The starting design is a nanobody, a single antibody domain, modelled against the abasic site processing protein of Roseomonas mucosa.

Target sequence: MEGANDDDARSETIDTIASYKSAFAQRRCLIPVSAFYEWTGDKSPKTKWQFTLPGSEWFCFAGIWDRAETADGVVESYALTTLPPDPAFEKYHDRAPLVLERADYAAWLDSPSSAKALFTHPKRLPLQVELATV

Starting nanobody: QVQLQESGGGLVQAGGSLRLSCVASGRNANLDNIVWFRQAPGKERKFVAAIVFGDPLYAESVKGRFTISRDNAKNTVHLQMNSLKPEDTAVYYCHSVSTFTQRAYWGKGTQVTVSS

Co-folded model of the target and the binder:
Amino acid sequence: MEGANDDDARSETIDTIASYKSAFAQRRCLIPVSAFYEWTGDKSPKTKWQFTLPGSEWFCFAGIWDRAETADGVVESYALTTLPPDPAFEKYHDRAPLVLERADYAAWLDSPSSAKALFTHPKRLPLQVELATV
Amino acid sequence: QVQLQESGGGLVQAGGSLRLSCVASGRNANLDNIVWFRQAPGKERKFVAAIVFGDPLYAESVKGRFTISRDNAKNTVHLQMNSLKPEDTAVYYCHSVSTFTQRAYWGKGTQVTVSS
Repeated sequence: MEGANDDDARSETIDTIASYKSAFAQRRCLIPVSAFYEWTGDKSPKTKWQFTLPGSEWFCFAGIWDRAETADGVVESYALTTLPPDPAFEKYHDRAPLVLERADYAAWLDSPSSAKALFTHPKRLPLQVELATV
Repeated sequence: QVQLQESGGGLVQAGGSLRLSCVASGRNANLDNIVWFRQAPGKERKFVAAIVFGDPLYAESVKGRFTISRDNAKNTVHLQMNSLKPEDTAVYYCHSVSTFTQRAYWGKGTQVTVSS
């Protein structure tokens, strides 16, 4: 799965900005992945990096979902919650996905206030990064 | 193209039990992330229980009374609800996220009514 991108929900404004505040209040979700990817470099082909969580074959991003009407009908899709990167991540992207530890999955789903605590004082899980194989 | 279908709702006396089922079908349907929510009349949907990669999670209000389990052979997740209370009365929905389609999916819900 691709990592953070411009269509994701920034934690700094997720509970206030018109685009996301209702989804954050009412439509939080878990997004299960085994790995995610980021690309670096100014020129094609970019360097592709794989991120995993040591000791776990799977983990979840904190997400929200919303409904939109399109020309092709109603679409229900999710967005990742993103954080500013910590020093270990910033060389890969200017936004990091909010990766949840298993103990926090229920708190993300339970209420807006328990979910907000998770990005106000985020646990920065020690992700492993490797060059992605082609 | 994932479809979720709930069943097993009904009317039960306080202290009784019900077993809900959520069947996942369609291309790329799986049971790796199934979440139960409930919605009482006039209220917001609330998290009840989830199974994520086989690991169960519970809302505090249902811990010790509800058990979620997965039957991979039948593509089914069950919610065993014991010691039911009138405040458990709600429409129960199952929910999943697919990273293949980048979509969220909901069932149509099953009514649970607990009379005192």

Residues are numbered sequentially along each chain, not by an antibody convention. All structures and binding changes here are computed predictions, not experimental observations.

The nanobody's CDR3 loop lies along the target strand that runs from Val75 to Tyr78, and its Ala104 makes a backbone hydrogen bond with the target's Glu76. From CDR1 and CDR2, Asn33 and Phe53 meet the target's Pro32, while Asp55 and Leu57 reach a target helix at Arg102 and Tyr105. The framework joins in too: its Glu44 rests against the target's Gln26, Phe47 against Ala106 and Leu109, and Trp106 against Trp65.

Each candidate carries one substitution and is compared with the parent, the best design up to that point.

## Candidate 1: F53Y

F53Y, in CDR2, leaves the ranking about where it was. The binder's Phe53 sits against the target's Pro32 and Trp58, and tyrosine keeps both contacts. The ring appears to do the same job with or without a hydroxyl, and the parent keeps its phenylalanine.

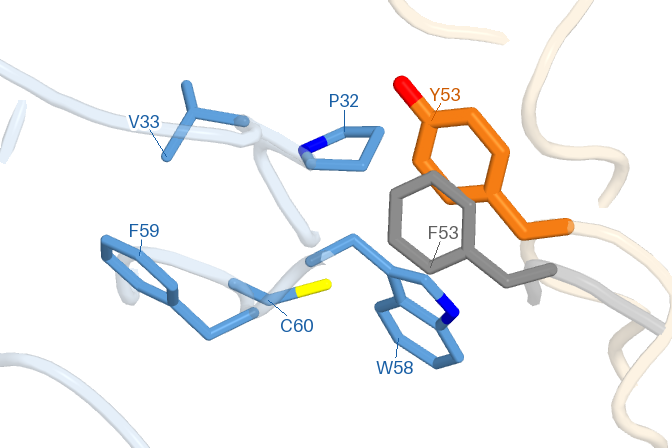
F53Y beside the target's Pro32, Trp58 and Phe59, with the old side chain in gray, the new one in orange and target residues in blue. In every panel, a dashed line is a polar contact in that particular model; the text goes by what most predictions agree on, which may be fewer bonds.

## Candidate 2: F53L

The calculation disfavors F53L. Leucine still touches the target's Pro32 and Trp58, and even reaches Phe59, so a loss of neighbors is not the explanation. Proline and tryptophan both stack well with flat aromatic rings, and a branched aliphatic side chain may simply fit them less closely.

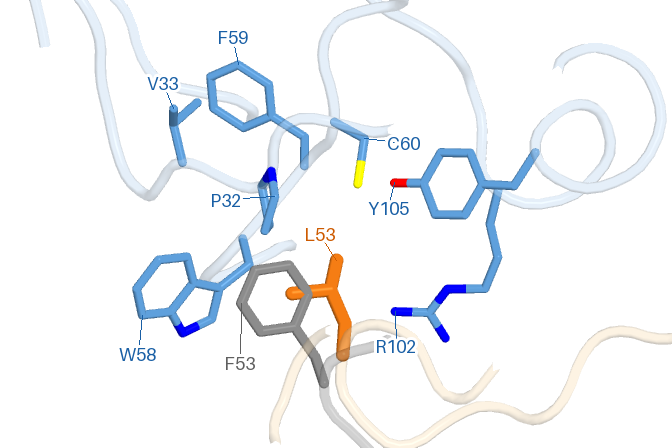
F53L with the target's Pro32, Trp58 and Phe59 among the surrounding residues.

## Candidate 3: Q102I

Q102I, in CDR3, ranks worse than the parent. The binder's Gln102 lies against the target's Tyr78, and so does isoleucine, leaving the contacts with no clear explanation to offer. Making a side chain more hydrophobic next to an aromatic ring is no guarantee of a better interface.

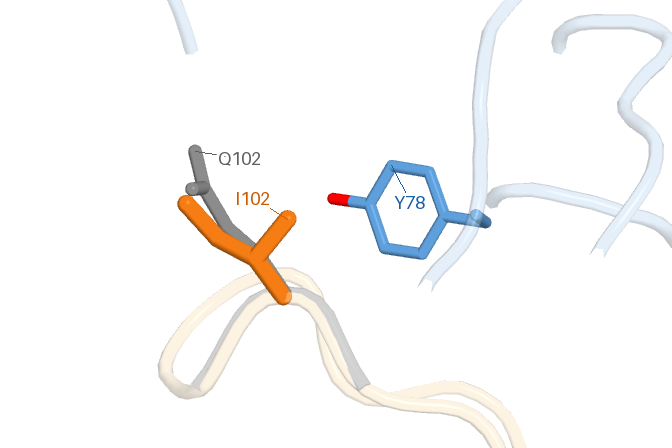
Q102I next to the target's Tyr78.

## Candidate 4: F53I

Back in CDR2, F53I is predicted to destabilize the complex. Isoleucine holds on to the target's Trp58 but loses Pro32. It is as hydrophobic as leucine and fares poorly too, which suggests that shape matters here as well as greasiness.

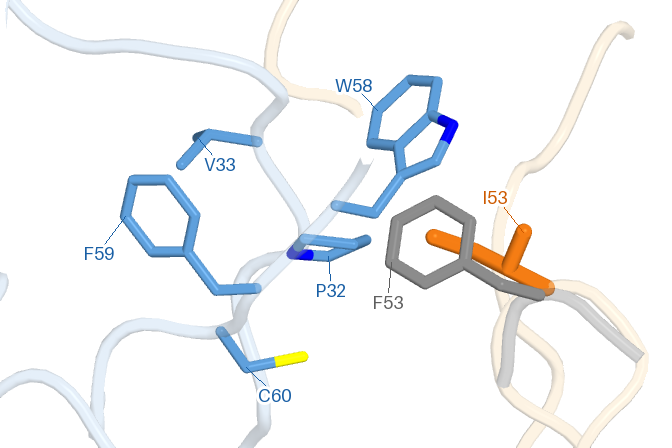
F53I near the target's Pro32 and Trp58.

## Candidate 5: R103V

With R103V, in CDR3, the design ranks worse. The binder's Arg103 rests against Val75 and Glu76 on the target strand, whereas valine loses Val75 and only grazes Glu76 and Tyr78. Arginine's long side chain offers a good deal of packing surface, which valine is probably too short to replace. Removing a positive charge near Glu76 may also cost something, although the parent shows no salt bridge there.

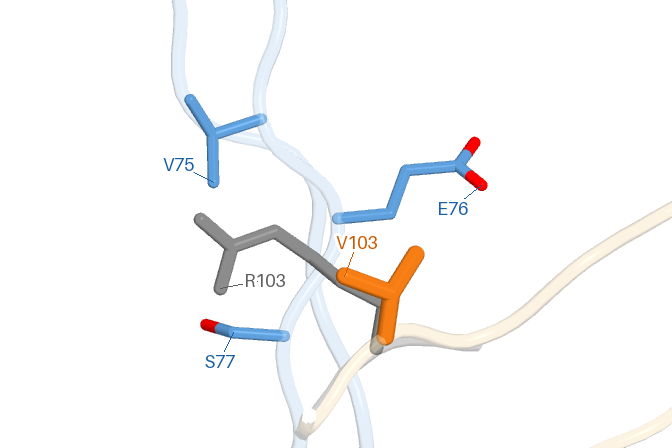
R103V alongside the target's Val75, Glu76 and Ser77.

## Candidate 6: V97I

V97I makes no appreciable difference to the calculation. Val97, in the binder's CDR3, touches the target's Cys29 and Tyr78, and the slightly longer isoleucine adds Ile31. There seems to be room for the extra carbon but little reward for it, so valine stays.

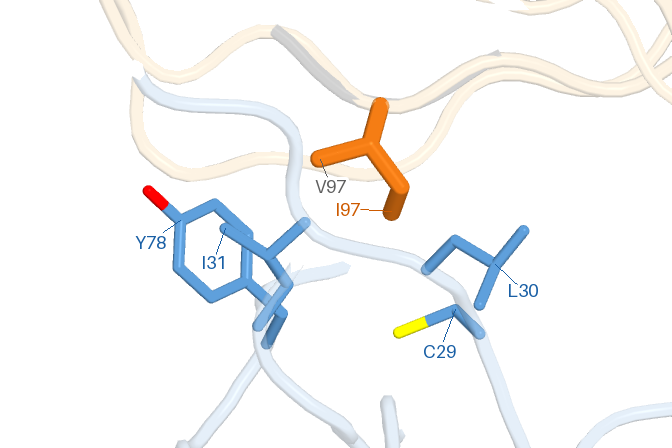
V97I among the target's Cys29, Ile31 and Tyr78.

## Candidate 7: F53S

F53S is disfavored by the calculation. Small, polar serine remains in contact with the target's Trp58 but gives up Pro32. Leucine, isoleucine and serine all fall short of phenylalanine while tyrosine matches it, so the simplest inference is that this position needs an aromatic ring.

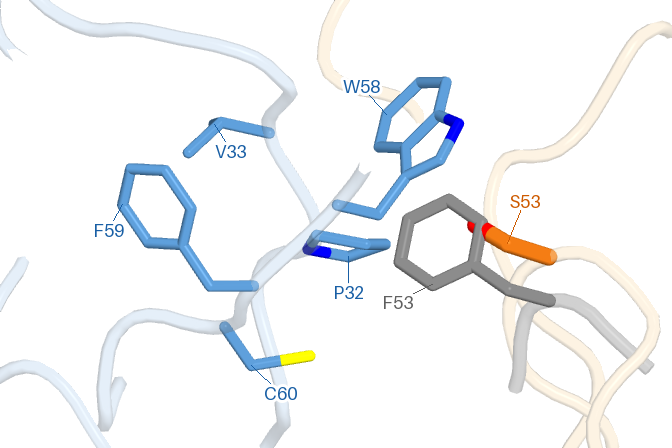
F53S with the target's Pro32 and Trp58 nearby.

## Candidate 8: A104V

A104V, in CDR3, is predicted to stabilize the complex. The binder's Ala104 touches the target's Trp65 and hydrogen-bonds to Glu76, backbone to backbone. Valine preserves both interactions and adds packing against Glu76 and Tyr78. Elsewhere in the loop, Val97 gains contact with the target's Ile31 and Pro32.

Valine probably fills space that alanine leaves empty. Because it branches at the beta carbon, it also suits the extended backbone typical of pairing with a strand. This candidate becomes the parent.

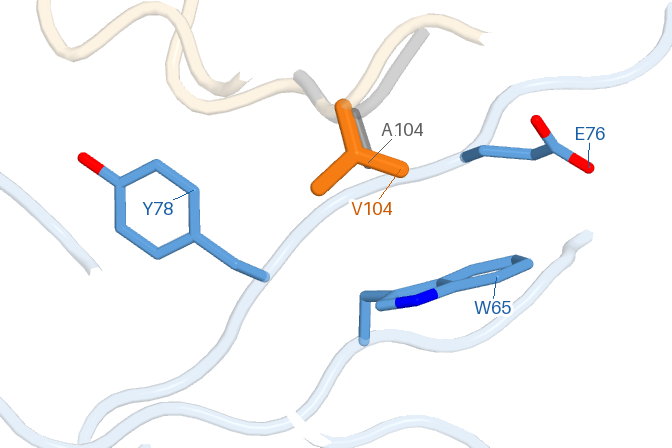
A104V with the target's Trp65, Glu76 and Tyr78.

## Candidate 9: N33L

The calculation favors N33L, in CDR1. In the starting design, the binder's Asn33 hydrogen-bonds to the backbone of the target's Leu30, but in the current parent it only touches Pro32. Leucine lies against both Leu30 and Pro32.

An amide that no longer makes its hydrogen bond is plausibly a poor match for this nonpolar stretch, and leucine offers a hydrophobic surface of similar size. The gain comes even though the binder's Val97 loses contact with the target's Cys29 and Ile31. The new parent carries both A104V and N33L.

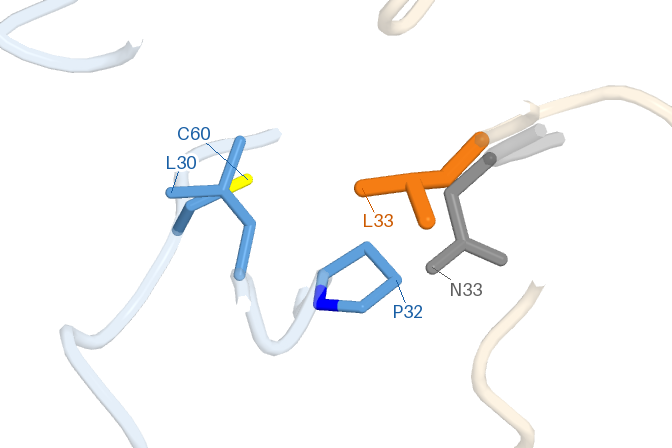
N33L beside the target's Leu30, Pro32 and Cys60.

## Candidate 10: L57I

L57I, in CDR2, ranks about level with the parent. The binder's Leu57 now touches both Tyr105 and Ala106 on the target helix, and isoleucine retains only Tyr105. The contact with Ala106 apparently counts for little, but the swap offers no advantage and leucine is kept.

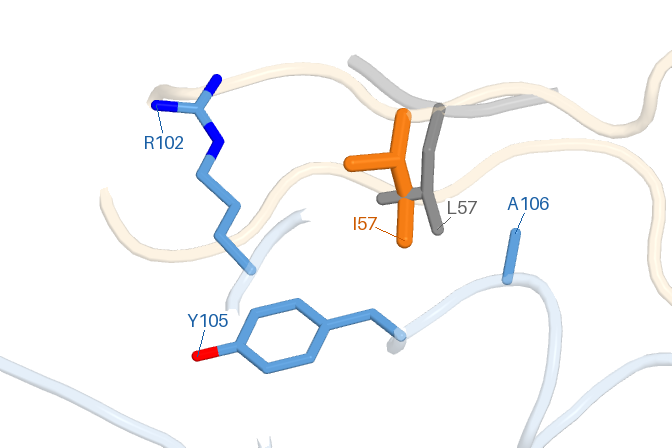
L57I facing the target's Arg102, Tyr105 and Ala106.

## Candidate 11: F53Y

On the current parent, F53Y is again neither favored nor disfavored. The binder's Phe53 now reaches the target's Phe59 as well as Pro32 and Trp58, and tyrosine keeps just the latter pair. Meanwhile, the binder's Val52 and Asp55 pick up contact with Trp58, and Val97 regains Ile31. These shifts bring no net benefit, so Phe53 remains, with tyrosine a tolerated alternative in both backgrounds.

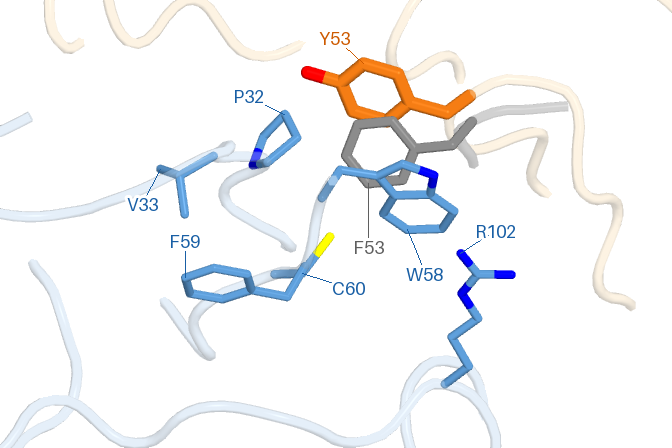
F53Y near the target's Pro32, Trp58 and Phe59.

## Candidate 12: H95Y

H95Y, at the base of CDR3, is predicted to destabilize the complex. In this parent the binder's His95 only brushes the target's Cys29, and tyrosine makes fuller contact with it. But the binder's Trp106 leaves the target's Trp65 to touch and hydrogen-bond with Glu76, while Val104 loses its packing against Glu76.

The larger ring seems to gain a local contact at the cost of disturbing a better arrangement nearby. The parent keeps histidine.

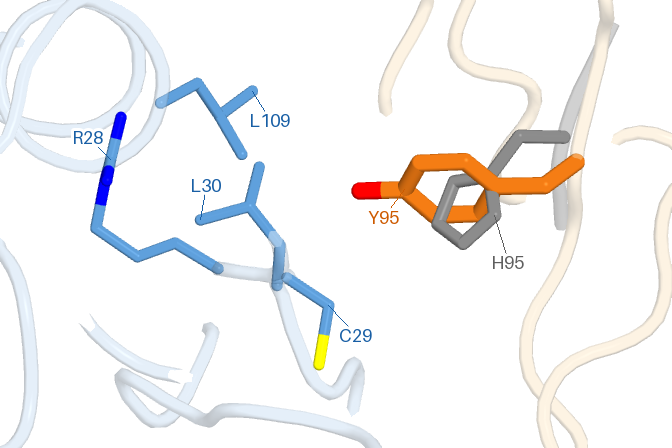
H95Y with the target's Arg28, Cys29, Leu30 and Leu109.

## Candidate 13: D55F

Predicted stability is essentially unchanged by D55F, in CDR2. The binder's Asp55 forms a salt bridge with the target's Arg102, which phenylalanine replaces with packing against Arg102 and Trp58. The binder's Val52 also trades the target's Tyr105 for Trp58. Either the new packing makes up for the charge pair or that pair is worth little to begin with. The substitution is not carried forward.

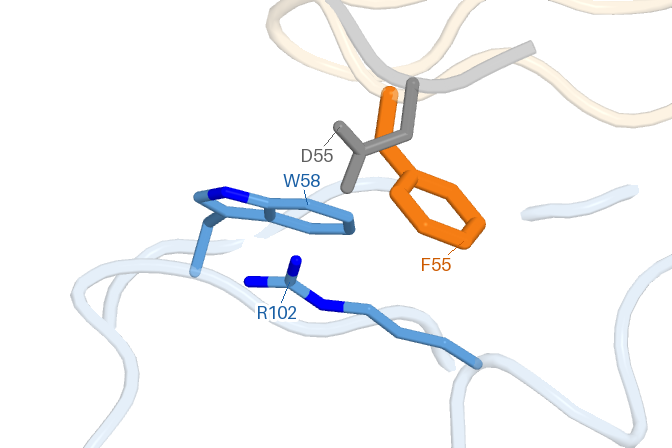
D55F beside the target's Trp58 and Arg102.

## Candidate 14: T99N

T99N, in CDR3, ranks much the same as the parent. The binder's Thr99 touches the target's Met1 and Pro32, whereas asparagine hydrogen-bonds to the backbone of Pro32, and Val97 regains contact with the target's Ile31. Packing and a hydrogen bond look like a roughly even trade here, so threonine stays.

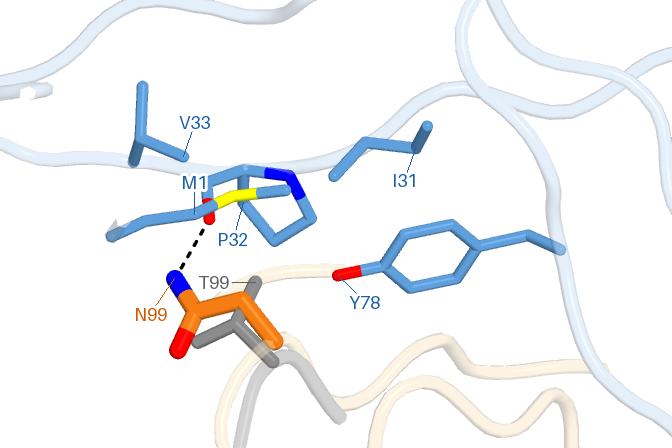
T99N near the target's Met1, Ile31 and Pro32.

## Candidate 15: D55T

The calculation is indifferent to D55T. Threonine gives up the salt bridge and makes only glancing contact with the target's Arg102. Since it offers none of phenylalanine's extra packing and still holds its rank, the salt bridge probably contributes little. That is common for charge pairs, which must give up favorable interactions with water in order to form. The parent retains Asp55.

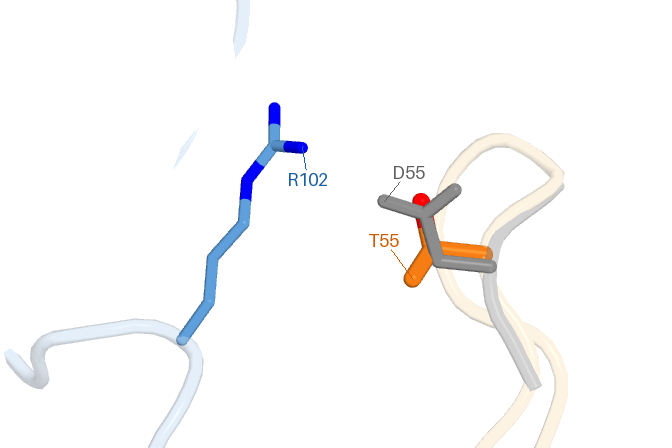
D55T opposite the target's Arg102.

## What this target wants from a binder

The best design overall is the starting nanobody with A104V and N33L. It ranks far better than the start, and its interface is predicted with confidence.

Final nanobody: QVQLQESGGGLVQAGGSLRLSCVASGRNANLDLIVWFRQAPGKERKFVAAIVFGDPLYAESVKGRFTISRDNAKNTVHLQMNSLKPEDTAVYYCHSVSTFTQRVYWGKGTQVTVSS

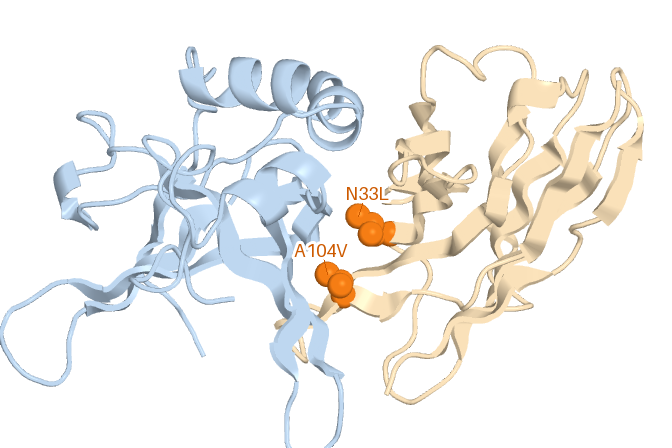
The whole final complex, with the target in pale blue, the binder in pale orange and the side chains that differ from the start as orange spheres.

The predictions favor modest hydrophobic side chains that fit the target's strands. At binder position 104, that means valine against the target's Trp65 and Glu76, with the backbone hydrogen bond to Glu76 preserved. At binder position 33, it means leucine against the target's Leu30 and Pro32.

They also favor an aromatic ring at binder position 53, either phenylalanine or tyrosine, to meet the target's Pro32 and Trp58. In CDR3, the long, polar Gln102 and Arg103 are worth keeping: in the final model, Gln102 lies against the target's Tyr78 and pairs with its backbone, while Arg103 covers Val75 and Glu76. The framework's Glu44, Phe47 and Trp106 complete the interface, though none of them is varied here.

Binder positions 55, 57, 97 and 99 tolerate the substitutions tried without a clear predicted gain. The changes to avoid are a non-aromatic residue at 53, isoleucine at 102, a short side chain such as valine at 103, and tyrosine at 95, where the added bulk appears to pull the binder's Trp106 away from the target's Trp65.